A cysteine in a loop just ahead of a helix marks the binding site on this target, an ArsC/Spx/MgsR family protein from Streptomyces. The binder was a helical miniprotein of 90 residues. All structures and effects described here were predicted by modelling, and none was checked by experiment.

Target sequence: MEIWINPACSKCRSALSLLDAEAAQYTVRHYLEEPPTVAERDAVLRRLALEPWDLTRLGEPVAAELGLATWPREAADRTRWIETPAAHPALIQRPVITADDGTAVLGRSPESVRSVLPRHRDTSSAAAEQ

Starting binder sequence: RSRRELFEAAFRFAEALRALAGKSSEEVVNVVRQWIDDNEMDLFEPLARALRRALRRARGKSAREVIRDVLRIFARHLGGREEFERLFNQ

Modelled complex:
Amino acid sequence: MEIWINPACSKCRSALSLLDAEAAQYTVRHYLEEPPTVAERDAVLRRLALEPWDLTRLGEPVAAELGLATWPREAADRTRWIETPAAHPALIQRPVITADDGTAVLGRSPESVRSVLPRHRDTSSAAAEQ
Amino acid sequence: RSRRELFEAAFRFAEALRALAGKSSEEVVNVVRQWIDDNEMDLFEPLARALRRALRRARGKSAREVIRDVLRIFARHLGGREEFERLFNQ
């Protein structure tokens, strides 16, 4: 399991705390220091079943500088939405969690983070959450 | 995170929000909600409550009106009224 982390993001810290509480084994990708390649971003988007604009943080100052809010979001625009933000990793929505079976989630809720853990019908440990 | 660091983060966010004045209010609401979620552990309760209330009251408002409400909330809770007003008047 790999997780893309910005330590300054509360959602990233929450996801890590949950994974640790579940005793999950994971590796951390500090994506601001080691930016994902275009190929890695494309692969993750396919695993997420998301469009590139769904993974793009429009609230970042660089999004305004690039005019991303005005870009069309059609199938023909997919490549531009992947390639241009690749130079600006601050635009990446996080955390991205890729499980060992190749599934991926955007770990911004406890439910999404739990969904990549080994499948269990017994949720007794998760019930401690209340 | 110090009050000063939260102010700087909020100001940078406010600058990015101004670029969304031409979008739907729904898109602006989603961006603001995302920012609240990102900073959930660092926001003090009166600020977080005021921001969430503004999002609940956004129905029927334009994107520009929602952005104005958010900037006024930042100014009230974090200071820097002149800085936020300058953004508001662009």

In the starting model, binder D38 lay near that cysteine, C9, hydrogen-bonding to target S10 and forming salt bridges with target R57, R94 and R108. Binder Q34, E40, M41 and D42 made polar contacts nearby, while helix 1 and the following loop rested against target G59, A64 and A69. Each candidate was made from, and compared with, the best design up to that point, called the reference.

## Candidate 1

K23F+V31N+Q34D left predicted binding about unchanged. Binder F23 lay against target A69 and R73, without the lysine's hydrogen bond to the A69 backbone, and N31 bonded to the backbone of target G59. D34 kept the hydrogen bond to target Q93, lost the one to R57 and exchanged a backbone bond to R108 for a salt bridge. Binder D37 gained a salt bridge with target K11, but D38 and M41 lost their hydrogen bonds to target S10. Gains and losses may have cancelled, and the starting design remained the reference.

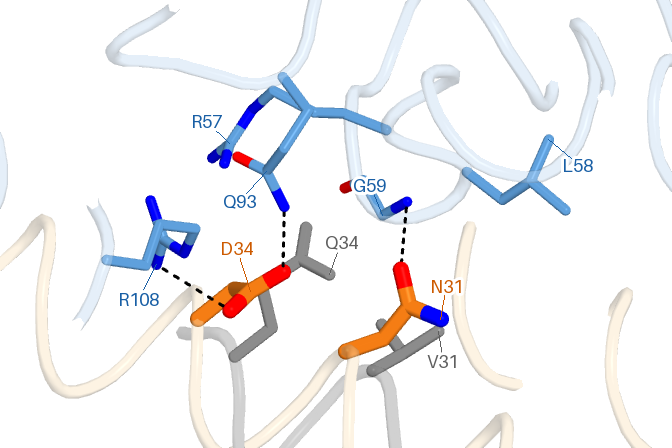
Q34D and V31N near target R57, G59, Q93 and R108, with old side chains in gray, new ones in orange and target residues in blue. The close-ups each come from a single predicted structure, whose polar contacts are dashed; the description keeps to bonds found in a majority of the models.

## Candidate 2

With K23N, the design was expected to be a stronger binder. The lysine, in the binder's first loop, had hydrogen-bonded to the backbone of target A69 but held its positive charge close to target R73. Asparagine kept that bond without the charge, so relief of repulsion probably outweighed the lost packing against A69. This candidate became the reference.

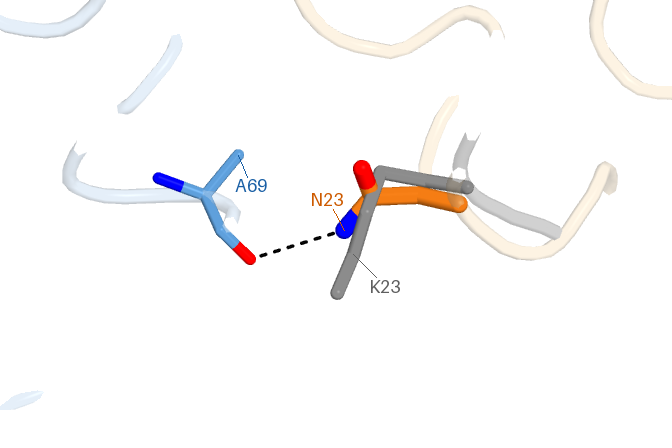
K23N beside target A69.

## Candidate 3

The predicted effect of R12F+D38N+E40V was strongly negative, and the binder could not be placed reliably. Binder R12 had only grazed target P61, but D38 had paired with target R57, R94 and R108, and E40 with target K11. Neither asparagine nor valine can form a salt bridge. Lost charge pairing was thus a likely cause, although no replacement was tested separately. The reference was kept.

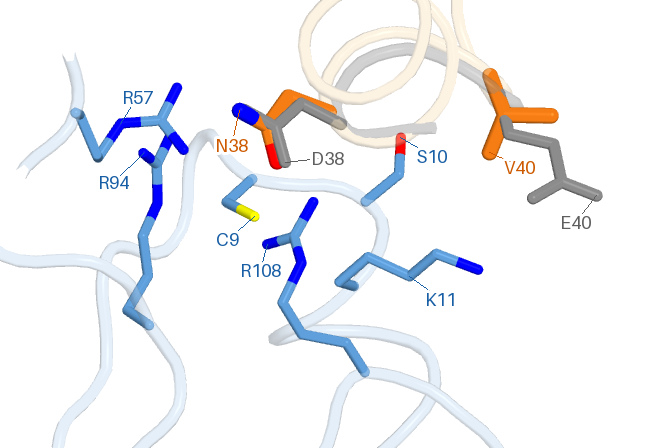
D38N and E40V laid onto the earlier design's pose, near target S10, K11, R57, R94 and R108.

## Candidate 4

N23E+N30S+M41G was expected to be a much weaker binder and was dropped. No dependable pose emerged. Binder N23 had bonded to the backbone of target A69, M41 had rested on and bonded to target S10, and N30 had made no lasting contact. Glycine may have removed packing and loosened the loop, and glutamate is a poor partner for a backbone carbonyl, but their shares could not be separated.

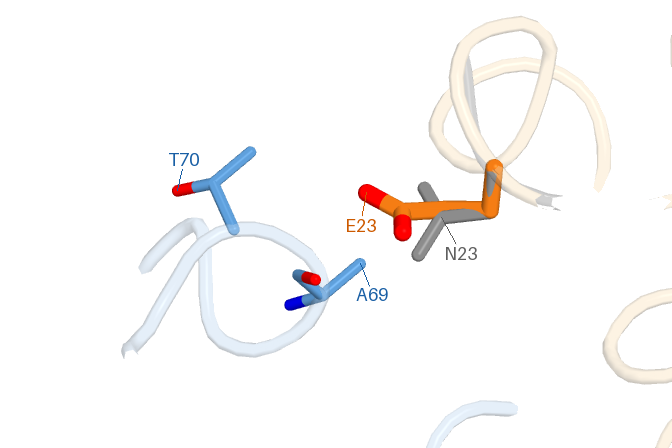
N23E laid onto the earlier design's pose, near target A69 and T70.

## Candidate 5

Q34R alone had a large negative predicted effect. The glutamine, in binder helix 2, had hydrogen-bonded to target Q93; with arginine, the placement of the binder became uncertain. A longer, positive side chain plausibly fitted badly so near target R57 and R108. Q34 was retained.

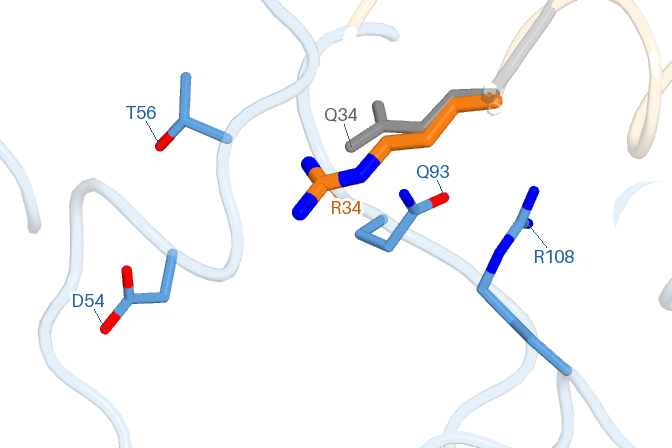
Q34R laid onto the earlier design's pose, among target D54, T56, Q93 and R108.

## Candidate 6

R33E+M41L was expected to be a much stronger binder. L41 preserved the methionine's packing and backbone hydrogen bond at target S10, and also lay against target R13. Position 33, in binder helix 2, had no persistent contact before or after. Leucine may have fitted the start of the target helix better, while glutamate may have suited the site's positive charge from a distance. Neither was tested alone, and both entered the reference.

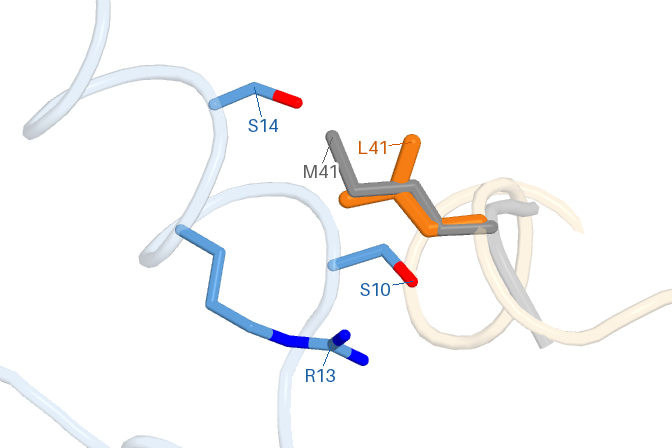
M41L beside target S10, R13 and S14.

## Candidate 7

On the updated reference, Q34R was again predicted to weaken binding greatly. Binder Q34 had made a hydrogen bond to target Q93 and a backbone bond to R108, whereas the arginine variant had no trustworthy pose. The replacements at 33 and 41 apparently did not help to accommodate it, and it was rejected.

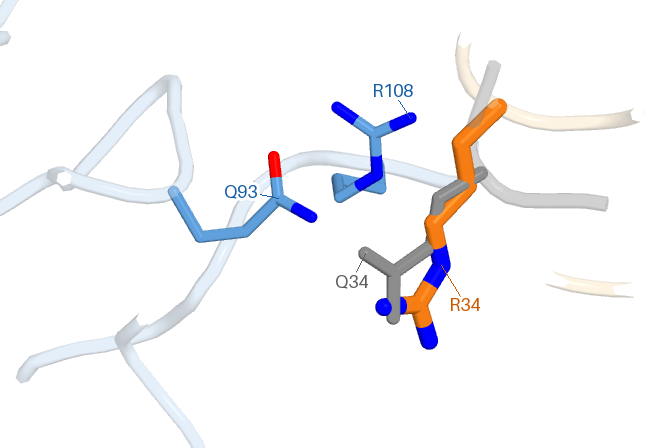
Q34R near target Q93 and R108.

## Candidate 8

For N23L+Q34R, the predicted effect was sharply negative, although a pose was obtained. Binder L23 traded the hydrogen bond to target A69 for nonpolar contact with the same residue. R34 kept the backbone bond to target R108 but lost the bond to Q93. Since Q34R alone had been so damaging, this result said little about leucine. Neither was adopted.

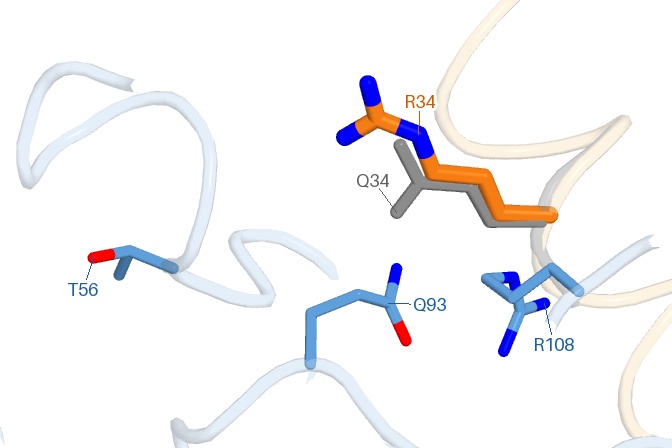
Q34R near target T56, Q93 and R108.

## Candidate 9

A9E+A48L gave a design expected to be a far weaker binder. Neither position, in binder helices 1 and 3, touched the target consistently before or after. Yet binder N23 lost its bond to target A69, D38 its contact with C9, and E40 its backbone bond to S10. Larger side chains may have disturbed the binder's own helix packing and shifted the interface. Both alanines stayed.

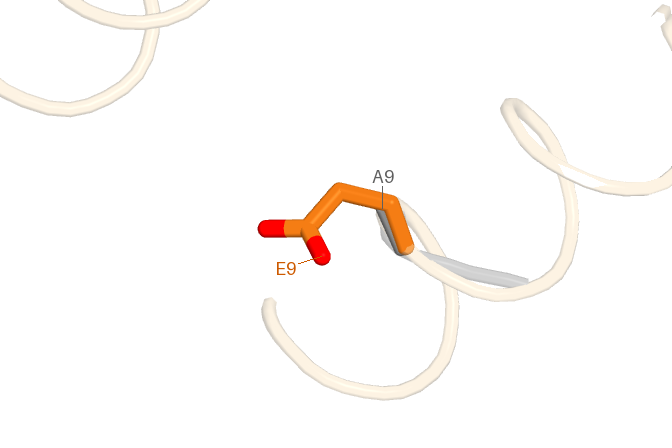
A9E, with the old binder laid onto the new pose and no target residue close enough to draw.

## Candidate 10

The predicted effect of L20P+L41M was heavily negative, leaving no credible pose. Binder L20 had lightly touched target L58 and A69, and L41 had lain against S10 and R13. Methionine had been compatible with a defined pose in earlier designs, so distortion of helix 1 by proline was the likelier cause, though reversing M41L may have contributed. The reference stood.

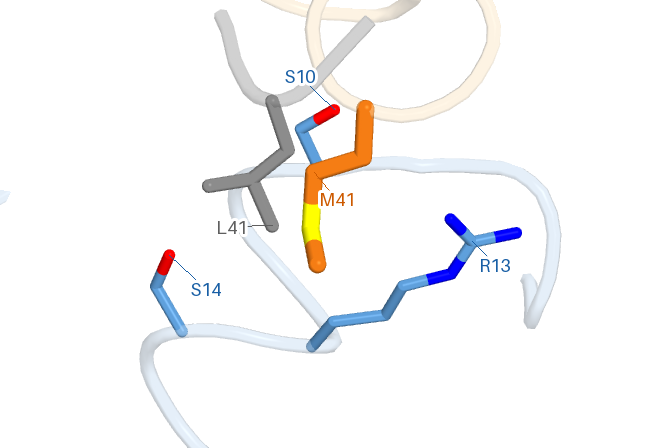
L41M beside target S10, R13 and S14.

## Candidate 11

E15V was expected to make a much weaker binder and was discarded. The glutamate in helix 1 had no regular target contact, and valine only brushed target A64. Farther away, binder D38 lost its contact with target C9 and its hydrogen bonds to S10, while D37 gained a backbone bond to S10 and E40 a salt bridge with R13. Valine's poor helix propensity or the lost charge may have shifted the binder, and the new contacts apparently did not compensate.

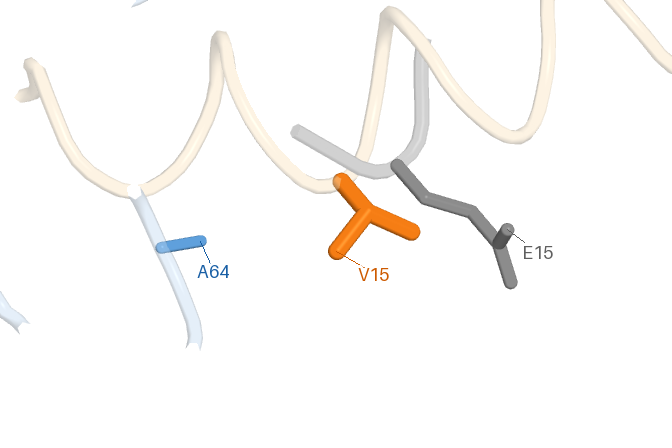
E15V near target A64.

## Candidate 12

R81G had an essentially neutral predicted effect. This position in binder helix 5 made no sustained target contact with either residue, consistent with a minor role in binding. The reference kept its arginine.

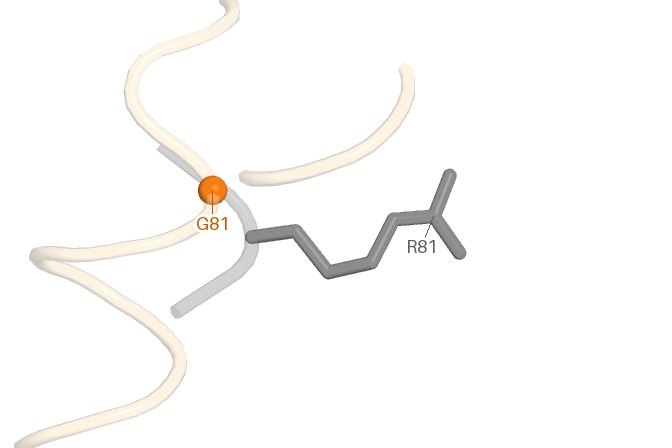
R81G, with no target residue close enough to draw.

## Candidate 13

R12F+A19L+N23M was expected to be a far weaker binder, and its position on the target was unresolved. Binder R12 had skimmed target P61, A19 had sat against A64, and N23 had bonded to the A69 backbone. Leucine may have been too bulky for the close approach at A64, but the other replacements could also have been responsible. None was kept.

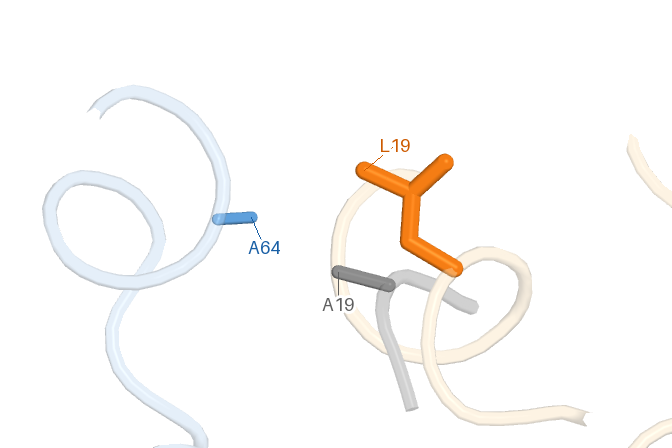
A19L beside target A64.

## Candidate 14

The predicted effect of N23L+N39R+E45P was positive. Binder L23 rested against target A69 in place of the asparagine's hydrogen bond. R39, like N39, made only marginal contact with target S10, and position 45 stayed clear of the target. Leucine may have suited the small nonpolar surface of A69, and proline may have stiffened the start of binder helix 3, but neither effect was isolated. All three replacements were carried into the reference.

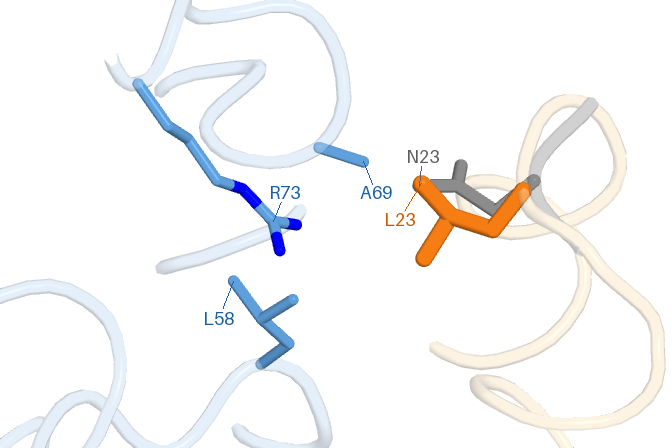
N23L near target L58, A69 and R73.

## Candidate 15

With Q34R+F44S, a much weaker binder was predicted, and no reliable complex was obtained. Binder Q34 had bonded to target Q93, whereas the loop residue F44 had no stable target contact. Earlier results suggested that arginine alone could explain the loss, leaving the effect of serine unknown. The pair was rejected.

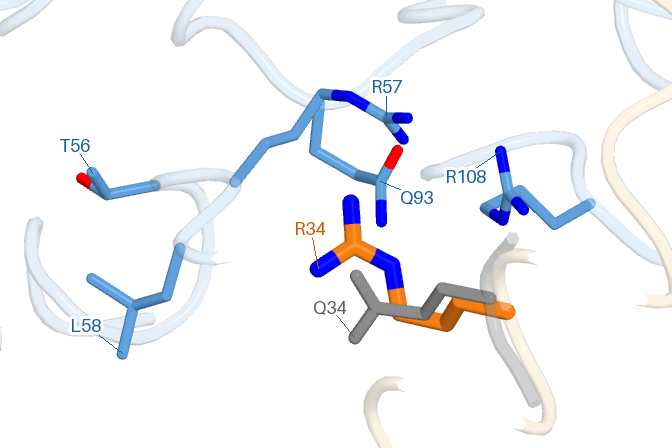
Q34R laid onto the earlier design's pose, near target R57, Q93 and R108.

## Candidate 16

Tested by itself on this reference, Q34R had a strongly negative predicted effect. It removed the glutamine that bonded to target Q93, and the binder could not be positioned with confidence. The recurrence across references pointed to a local mismatch of size or charge. Glutamine stayed.

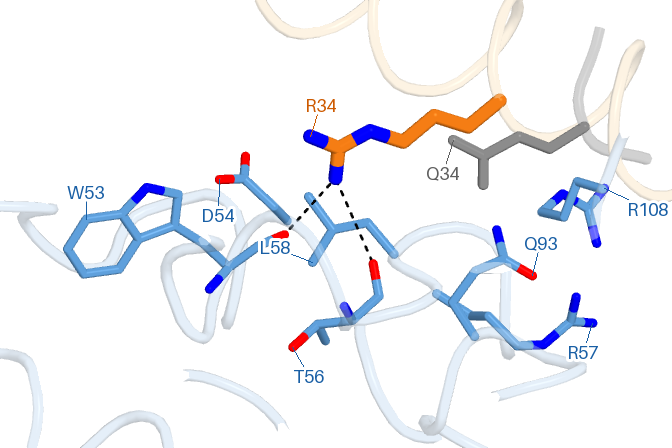
Q34R among target D54, R57, Q93 and R108.

## Candidate 17

A10S+Q34R+R81G was expected to be a much weaker binder and lacked a convincing pose. Of the replaced binder residues, only Q34 had a steady target partner, Q93. R81G had been neutral earlier, so Q34R was the probable cause, and any effect of A10S in helix 1 was masked. The reference was unchanged.

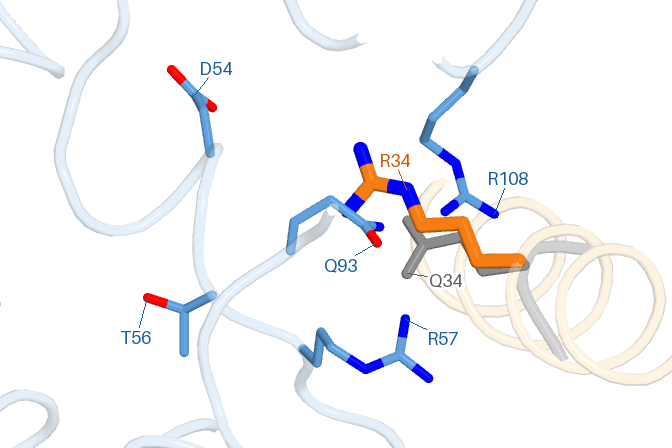
Q34R near target D54, R57, Q93 and R108.

## Candidate 18

F7R+Q34R+L71F had a large negative predicted effect, with no well-defined placement. Binder F7 in helix 1 and L71 in helix 4 had made no lasting target contact, although replacing them might have disturbed the fold. Exchanging the partner of target Q93 for arginine could by itself account for the result. These replacements were not retained.

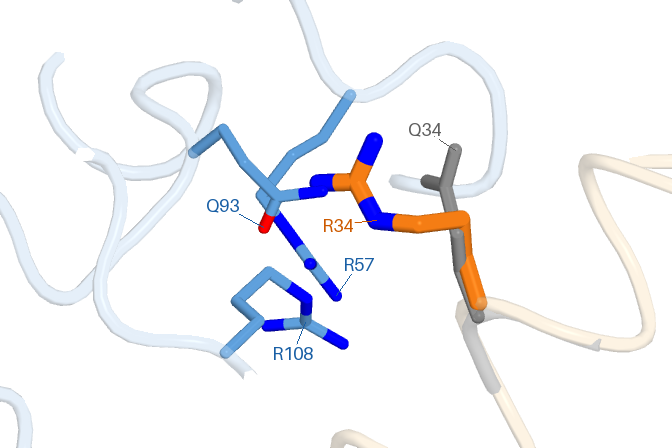
Q34R laid onto the earlier design's pose, near target R57, Q93 and R108.

## Final design and target preferences

The best design was candidate 14, which differed from the start by K23L+R33E+N39R+M41L+E45P. It was expected to be a much stronger binder than the starting design, and its interface was modelled with confidence.

Final binder sequence: RSRRELFEAAFRFAEALRALAGLSSEEVVNVVEQWIDDRELDLFPPLARALRRALRRARGKSAREVIRDVLRIFARHLGGREEFERLFNQ

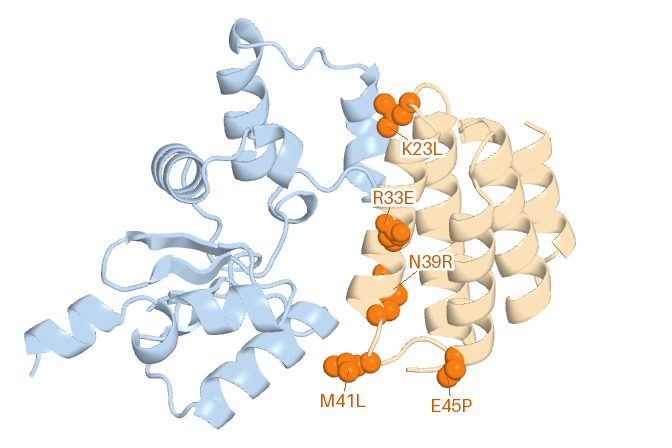
The final complex, with the target in pale blue, the binder in pale orange and side chains that differ from the start as orange spheres.

The predictions favored an acidic binder surface facing this basic site. Binder D38 was central, touching target C9, hydrogen-bonding to S10 and pairing with R57, R94 and R108. Binder E40, D42 and E27 met target K11, R13 and R73, respectively, although none of these acids was replaced alone. Position 34 suited glutamine, bonded to target Q93, and aspartate was tolerated in one combination. Leucine at 41, against target S10 and R13, was favored together with E33.

Along the rest of the interface, the modelled fit rested on binder R12, F13, A19 and L20 against target P61, G59, A64 and L58, respectively. Position 23 did well with an uncharged side chain: asparagine bonded to target A69 or, alongside R39 and P45, leucine resting on it.

The predictions argued most clearly against arginine at binder position 34, and also against valine at 15. Combinations that neutralized D38 and E40, put glycine at 41 or proline at 20, or enlarged A19 or A9 and A48 were likewise disfavored, even when the replaced residues made little contact with the target.